Client: The target is 8-oxo-dGTP diphosphatase from Vibrionaceae.

Its sequence is: MTIAKPHVIVVAGVIEKQGYYFIAQRFDDASQGGLWEFPGGKVEQGETPIQALERELSEELSITTTTGMWLADSVFDYGDKVVELKGYLSHWRQGDIMLNSHQKIAWVSLRQLADYQFCAADYPIIAALQQYIASRDSDIS

The starting minibinder is: SEKEKRRELMAAVLELRARLSKLAEEGMEEAREAGFSEEKLEKLLETLRNIANQKVIEFAEENGTMSQVAKAVEEVKELREKAFEEVKNQ

A model of the two together, with the target as the first chain:
Amino acid sequence: MTIAKPHVIVVAGVIEKQGYYFIAQRFDDASQGGLWEFPGGKVEQGETPIQALERELSEELSITTTTGMWLADSVFDYGDKVVELKGYLSHWRQGDIMLNSHQKIAWVSLRQLADYQFCAADYPIIAALQQYIASRDSDIS
Amino acid sequence: SEKEKRRELMAAVLELRARLSKLAEEGMEEAREAGFSEEKLEKLLETLRNIANQKVIEFAEENGTMSQVAKAVEEVKELREKAFEEVKNQ
Repeated sequence: MTIAKPHVIVVAGVIEKQGYYFIAQRFDDASQGGLWEFPGGKVEQGETPIQALERELSEELSITTTTGMWLADSVFDYGDKVVELKGYLSHWRQGDIMLNSHQKIAWVSLRQLADYQFCAADYPIIAALQQYIASRDSDIS
Repeated sequence: SEKEKRRELMAAVLELRARLSKLAEEGMEEAREAGFSEEKLEKLLETLRNIANQKVIEFAEENGTMSQVAKAVEEVKELREKAFEEVKNQ
């Protein structure tokens, strides 16, 4: 191999409050502009994924969070790089949300997620979330 | 309408993911019955998850429909069989 492909680890947080999930819309002029996502970002050298997620949510939303259950972990080869996306539940602890890196936000139910167009990489996280909640709720029959 | 298309995409993605999860469970059970070591089971599981998530992402990027789910599942079956044999022979 004449070159090693860069591997980038990206984290995303699913913030839940009272049965609603936080999503954010990327700026129109950004990469994948206008699409919706769970907020997060790249893991920097010297960070664990959890440290990166809590830092990214602080930077992007001006809030303090703690990280809960892992939801999904996927690797996608874009040809010139490999991206590993790690999705977690995230718990809002302190602060008022500020839109430092996004143009819009929404708090949505699971059903309402279908009303939005997401970055393609977020769909495995959505699927994992839906399966987790459905599995947890199916015991009520 | 655009709302209907987004809802159809989401429904198809969720169906695809459910079928791929079942396929992965079947592959892991087959590997256990074939006597894979714990290391090989972990490697296979990671590979199957990555195959499934890559297919979901590609499907979403192409605005996949419910009628296309079965084809996407068949494509993953071929990749799963190859992954199973590669891990088995290591």

Consultant: Every structure here is a prediction, and every binding outcome is inferred from those structures, with nothing measured.

Client: The first step is p.Asn53Phe, in the binder's second helix. What happens?

Consultant: Predicted binding is greatly reduced. Asn53 hydrogen-bonds to the backbone of target Asp73 and rests against target Ser74 and Pro124, whereas the phenylalanine variant cannot be placed reliably on the target. The ring cannot make that bond and is probably too bulky. The starting design remains the template, the best design so far, on which the next mutation is made.

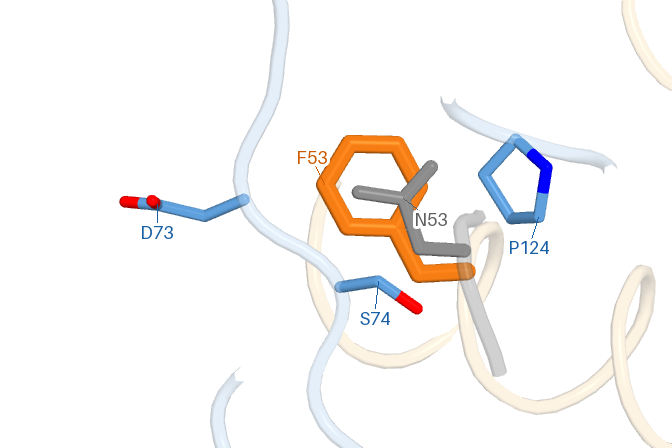
The binder's p.Asn53Phe, with the old side chain in gray, the new one in orange, and target Asp73, Ser74 and Pro124 in blue. In every panel, a dashed line is a polar contact in that particular model; the discussion ignores those that don't recur across predictions.

Client: What about p.Val56Ile, in the same helix?

Consultant: It scores above the template. Like valine, isoleucine lies against target Tyr123 and Pro124, and its extra carbon may fill the space beside those rings more snugly. Binder Arg17 also gains a hydrogen bond to target Gln131, which could contribute. Ile56 is carried forward.

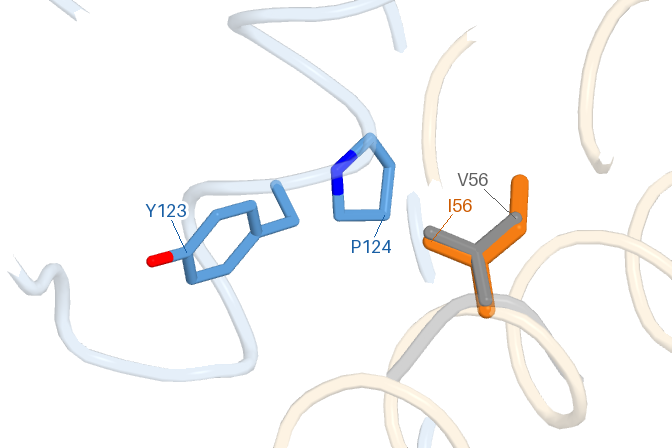
The binder's p.Val56Ile beside target Tyr123 and Pro124.

Client: How does p.Leu9Trp, in the first helix, fare?

Consultant: That variant is much less likely to bind, by the model. Leu9 touches target Tyr123, but with tryptophan no dependable bound arrangement emerges. Both are hydrophobic, so I suspect the large indole lacks room. Leu9 stays.

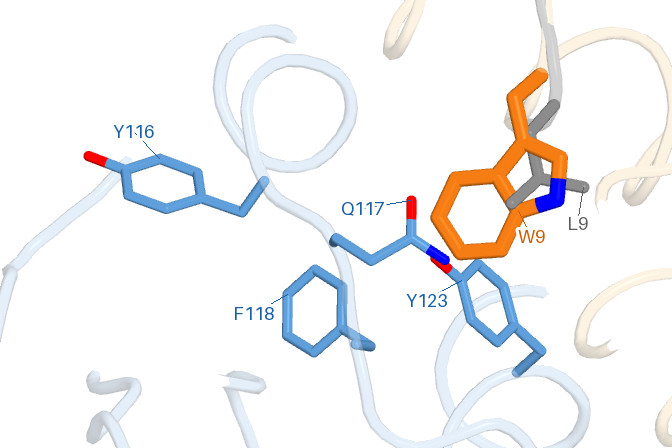
The p.Leu9Trp variant laid onto the earlier design's pose, with target Tyr116, Gln117, Phe118 and Tyr123.

Client: And p.Arg7Phe, also in the first helix?

Consultant: It scores far below the template. Arg7 forms a salt bridge with target Asp115, and its backbone hydrogen-bonds to that of target Ala114. Phenylalanine still touches Ala114 but loses both polar interactions. A new contact between binder Arg49 and target Trp70 apparently cannot compensate, and Arg7 is kept.

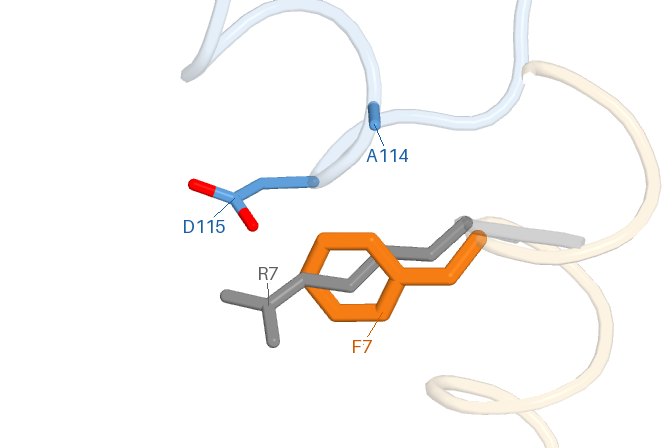
The binder's p.Arg7Phe with target Ala114 and Asp115.

Client: Further along that helix, what does p.Leu14Glu do?

Consultant: It sharply reduces predicted binding. Leu14 sits against target Ala127 and Gln130, and with glutamate the binder's placement becomes uncertain. A likely reason is that a carboxylate pays heavily to shed water against this target helix, where neither neighbor offers a positive charge. The template keeps leucine.

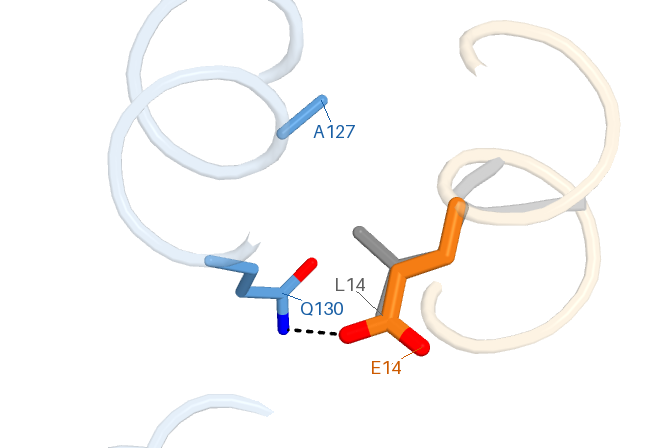
The binder's p.Leu14Glu near target Ala127 and Gln130.

Client: What comes of p.Glu61Asp, in the second helix?

Consultant: Predicted binding is essentially unchanged. Either acid touches target Ala120, which suggests that the contact does not need glutamate's extra length. Glu61 remains in the template.

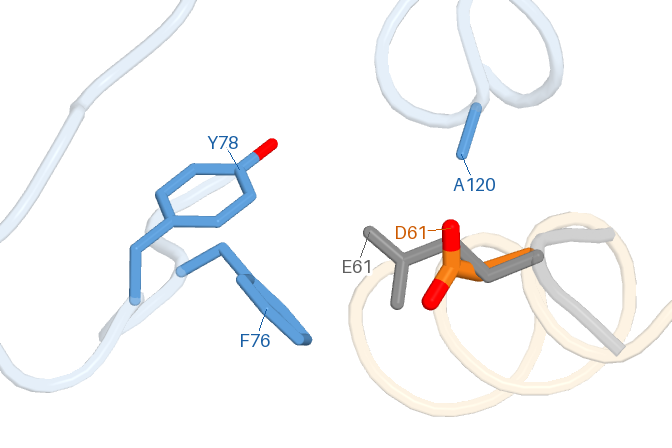
The binder's p.Glu61Asp with target Phe76, Tyr78 and Ala120.

Client: The next step is p.Asn53Leu. How does it compare?

Consultant: It scores far below the template. Leucine keeps the contact with target Pro124 but loses both the one with Ser74 and the hydrogen bond to the Asp73 backbone. Elsewhere, binder Arg17 comes to rest against target Gln131. Since leucine is near asparagine in size, polarity and shape seem to matter here as well as bulk. Asn53 stays.

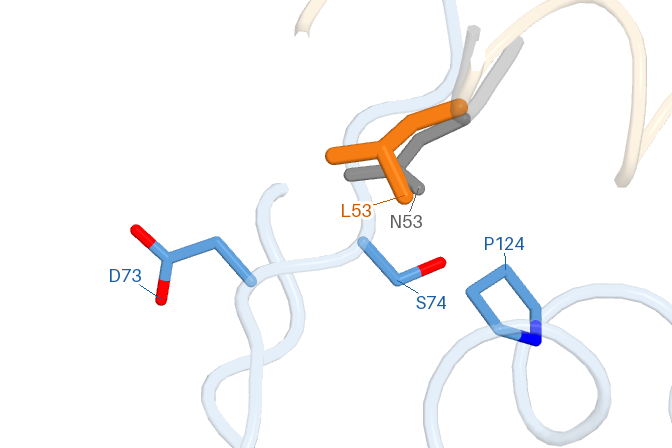
The binder's p.Asn53Leu beside target Asp73, Ser74 and Pro124.

Client: And p.Asn53His?

Consultant: By the model, this variant is also far less likely to bind. Histidine preserves the hydrogen bond to the target's Asp73 backbone and the contact with Pro124, losing only the contact with Ser74. That hardly explains so large a drop, though the ring may fit awkwardly. The hydrogen bond alone is evidently not enough, and the template is unchanged.

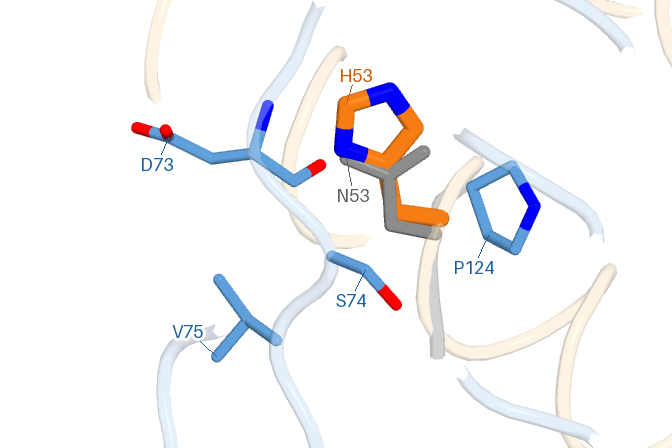
The binder's p.Asn53His with target Asp73, Ser74, Val75 and Pro124.

Client: What follows from p.Arg6Glu, in the first helix?

Consultant: Predicted binding is reduced. Arg6 lies along target Asp115, Tyr116 and Gln117 and hydrogen-bonds to the Asp115 backbone. Glutamate keeps only Tyr116 and Gln117, while binder Met10 loses touch with target Leu113 and Phe118. The acid cannot donate arginine's hydrogen bond and may be repelled by Asp115, loosening the packing nearby. Arg6 is retained.

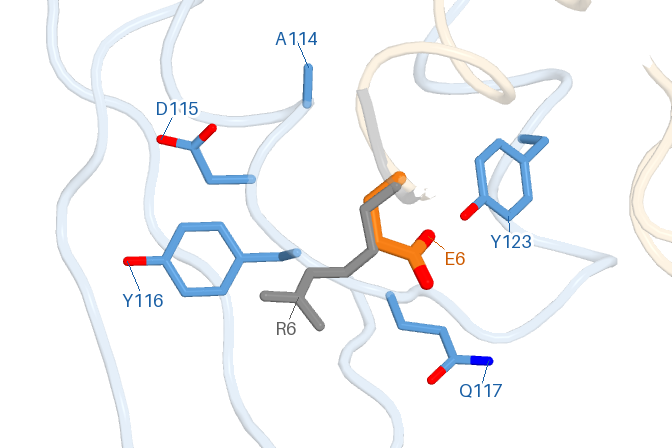
The binder's p.Arg6Glu with target Ala114, Asp115, Tyr116, Gln117 and Tyr123.

Client: Back in the second helix, how does p.Ile57Thr do?

Consultant: Predicted binding is improved. Ile57 contacts target Phe76, Ala120, Ala121 and Pro124. Threonine gives up Pro124, keeps the others and adds a hydrogen bond to target Ser74, while binder Arg17 settles against target Gln131. A smaller branched side chain with a hydroxyl may suit this spot, where a serine borders nonpolar surface. Thr57 joins Ile56 in the template.

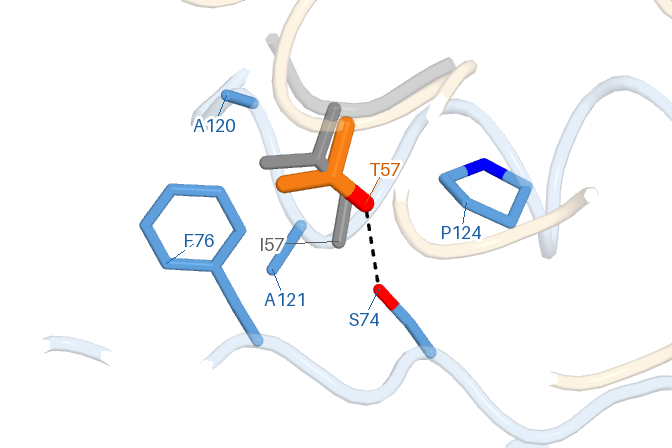
The binder's p.Ile57Thr among target Ser74, Phe76, Ala120, Ala121 and Pro124.

Client: Next door, what about p.Ile56Phe?

Consultant: The variant scores far below the template. Ile56 fits against target Tyr123 and Pro124, but phenylalanine yields no trustworthy complex. Space that accommodates isoleucine probably cannot take a whole aromatic ring, so Ile56 stays.

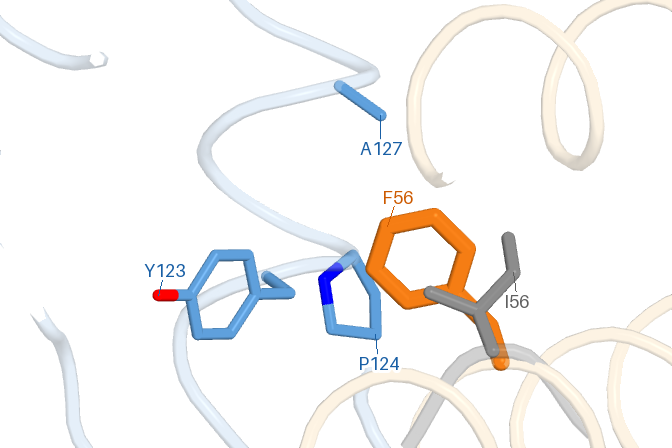
The p.Ile56Phe variant laid onto the earlier design's pose, with target Tyr123, Pro124 and Ala127.

Client: What does p.Lys3Leu do, near the start of the first helix?

Consultant: It makes the design more likely to bind, by the model. Lys3 only grazes target Asp115, whereas leucine rests against it. Lysine might look like the natural partner for an aspartate, but so faint a contact probably offers little. Leucine may help through closer packing or by favoring the helix. Leu3 is carried forward.

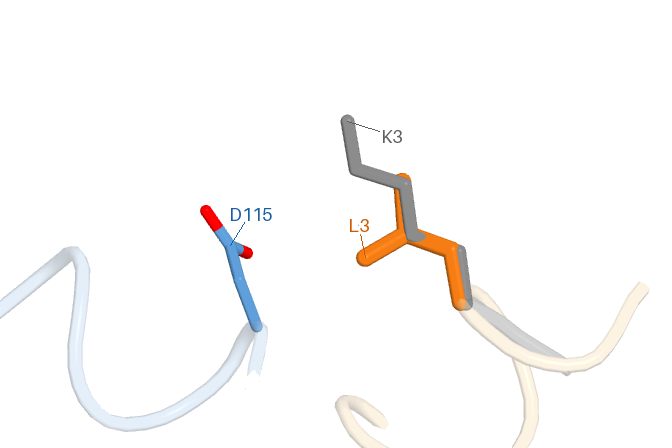
The binder's p.Lys3Leu beside target Asp115.

Client: How does p.Ile56Leu compare?

Consultant: It scores below the template. Leucine still reaches target Pro124 but no longer meets Tyr123. Leucine and isoleucine are isomers, so the position of the branch seems to matter: both valine and isoleucine branch next to the backbone, and both touch the tyrosine. The template keeps Ile56.

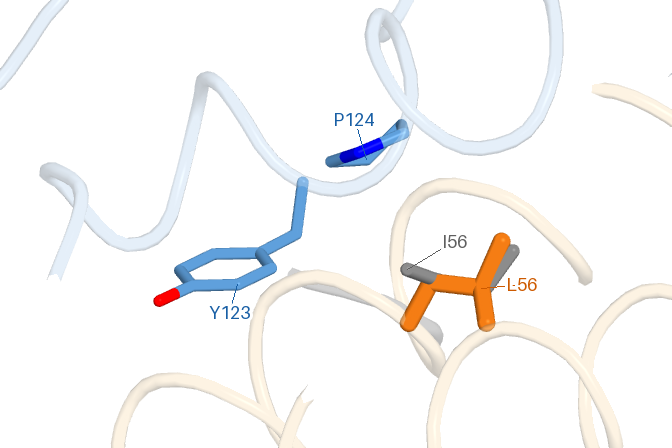
The binder's p.Ile56Leu with target Tyr123 and Pro124.

Client: And p.Thr47Ile, earlier in the second helix?

Consultant: Predicted binding stays about the same. Neither side chain has a lasting contact with the target, so the added hydrophobic surface presumably has no partner there. Thr47 remains.

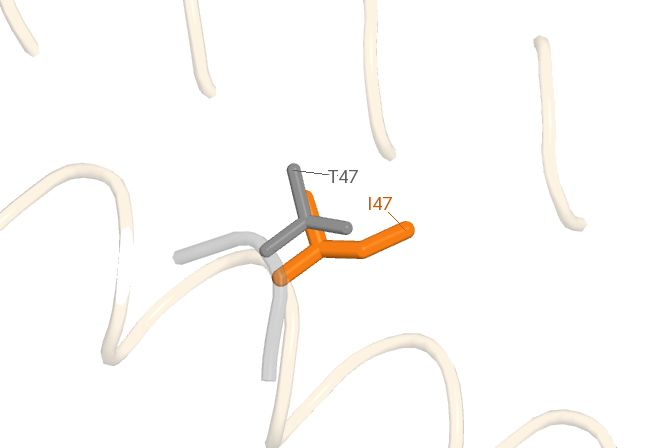
The binder's p.Thr47Ile, with no target residue close enough to be drawn.

Client: What happens with p.Phe84Tyr, in the third helix?

Consultant: It scores about level with the template. Neither ring engages the target consistently, and the new hydroxyl appears to add nothing to the interface. Phe84 is kept.

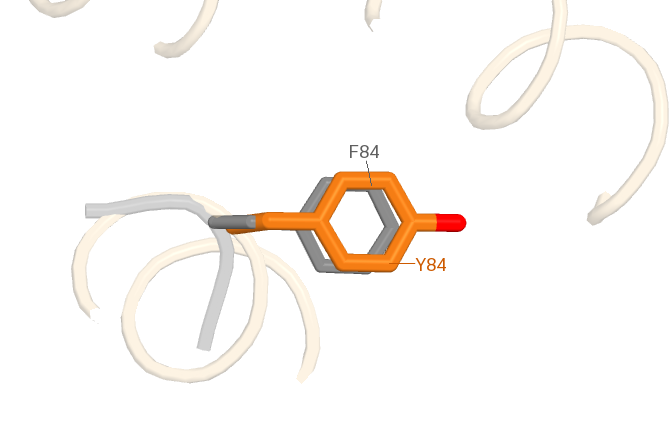
The binder's p.Phe84Tyr, with no target residue near enough to be shown.

Client: What is the outcome of p.Asn53Ile, in the second helix?

Consultant: Predicted binding is reduced. In this template, Asn53 hydrogen-bonds to the backbone of target Asp73 and touches target Pro124. Isoleucine lies against Asp73, Ser74 and Pro124, but its side chain cannot form the bond, and the added packing seems a poor substitute for a well-fitting amide. Asn53 stays.

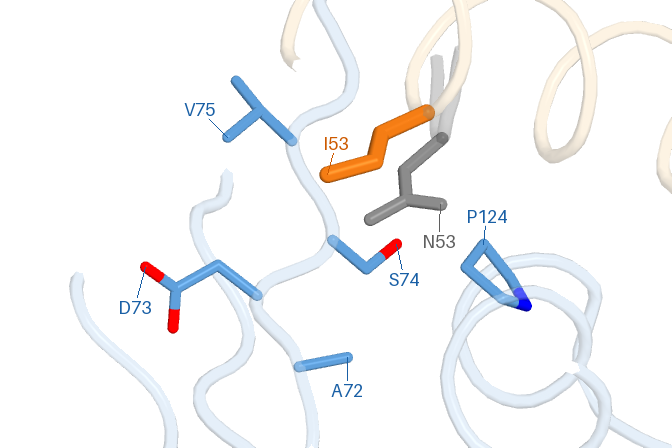
The binder's p.Asn53Ile with target Ala72, Asp73, Ser74, Val75 and Pro124.

Client: Which design comes out best overall?

Consultant: The one carrying p.Lys3Leu, p.Val56Ile and p.Ile57Thr. It scores far above the starting design, and its interface is predicted with confidence.

Its sequence is: SELEKRRELMAAVLELRARLSKLAEEGMEEAREAGFSEEKLEKLLETLRNIANQKITEFAEENGTMSQVAKAVEEVKELREKAFEEVKNQ

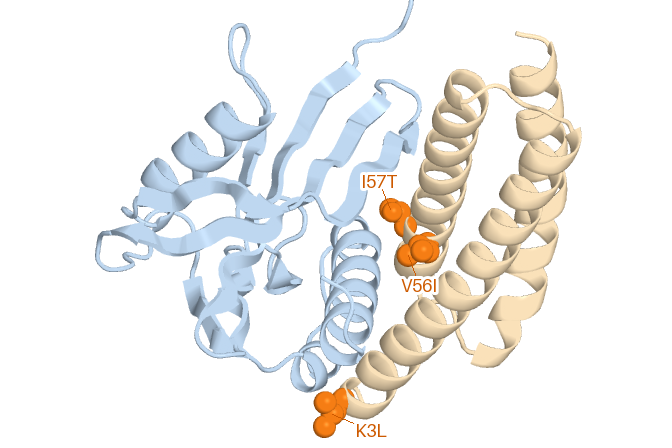
The whole final complex, with the target in pale blue, the binder in pale orange, and the changed binder side chains Leu3, Ile56 and Thr57 as orange spheres.

Client: So what does this target want from a binder?

Consultant: The predictions favor closely fitted nonpolar side chains from the binder's first two helices around target Tyr123. Binder Leu9, Met10, Val13, Ile56 and Ala60 all meet that tyrosine, and Leu14 covers target Ala127 and Gln130 nearby. Isoleucine does best of the residues tried at binder position 56. Met10, Val13 and Ala60 are never varied, so their importance is inferred from contacts alone, as is that of binder Arg17 and Gln54, which hydrogen-bond to target Gln131 and the Val75 backbone respectively.

Around that patch, the predictions favor arginine at binder positions 6 and 7, engaging the backbone and the charge of target Asp115, with leucine at position 3 alongside. Facing the target strand from Asp73 to Phe76, they favor compact polar residues: asparagine at binder position 53, which scores above every replacement tried, and threonine at 57. The threonine's hydrogen bond to target Ser74 is absent from the final predicted interface, so its advantage may owe as much to size as to that bond.

The predictions argue against aromatic rings at binder positions 7, 9, 53 and 56, glutamate at 6 or 14, leucine at 56, and hydrophobic replacements for Asn53. They show no gain from shortening binder Glu61 or from the mutations at 47 and 84, away from the interface.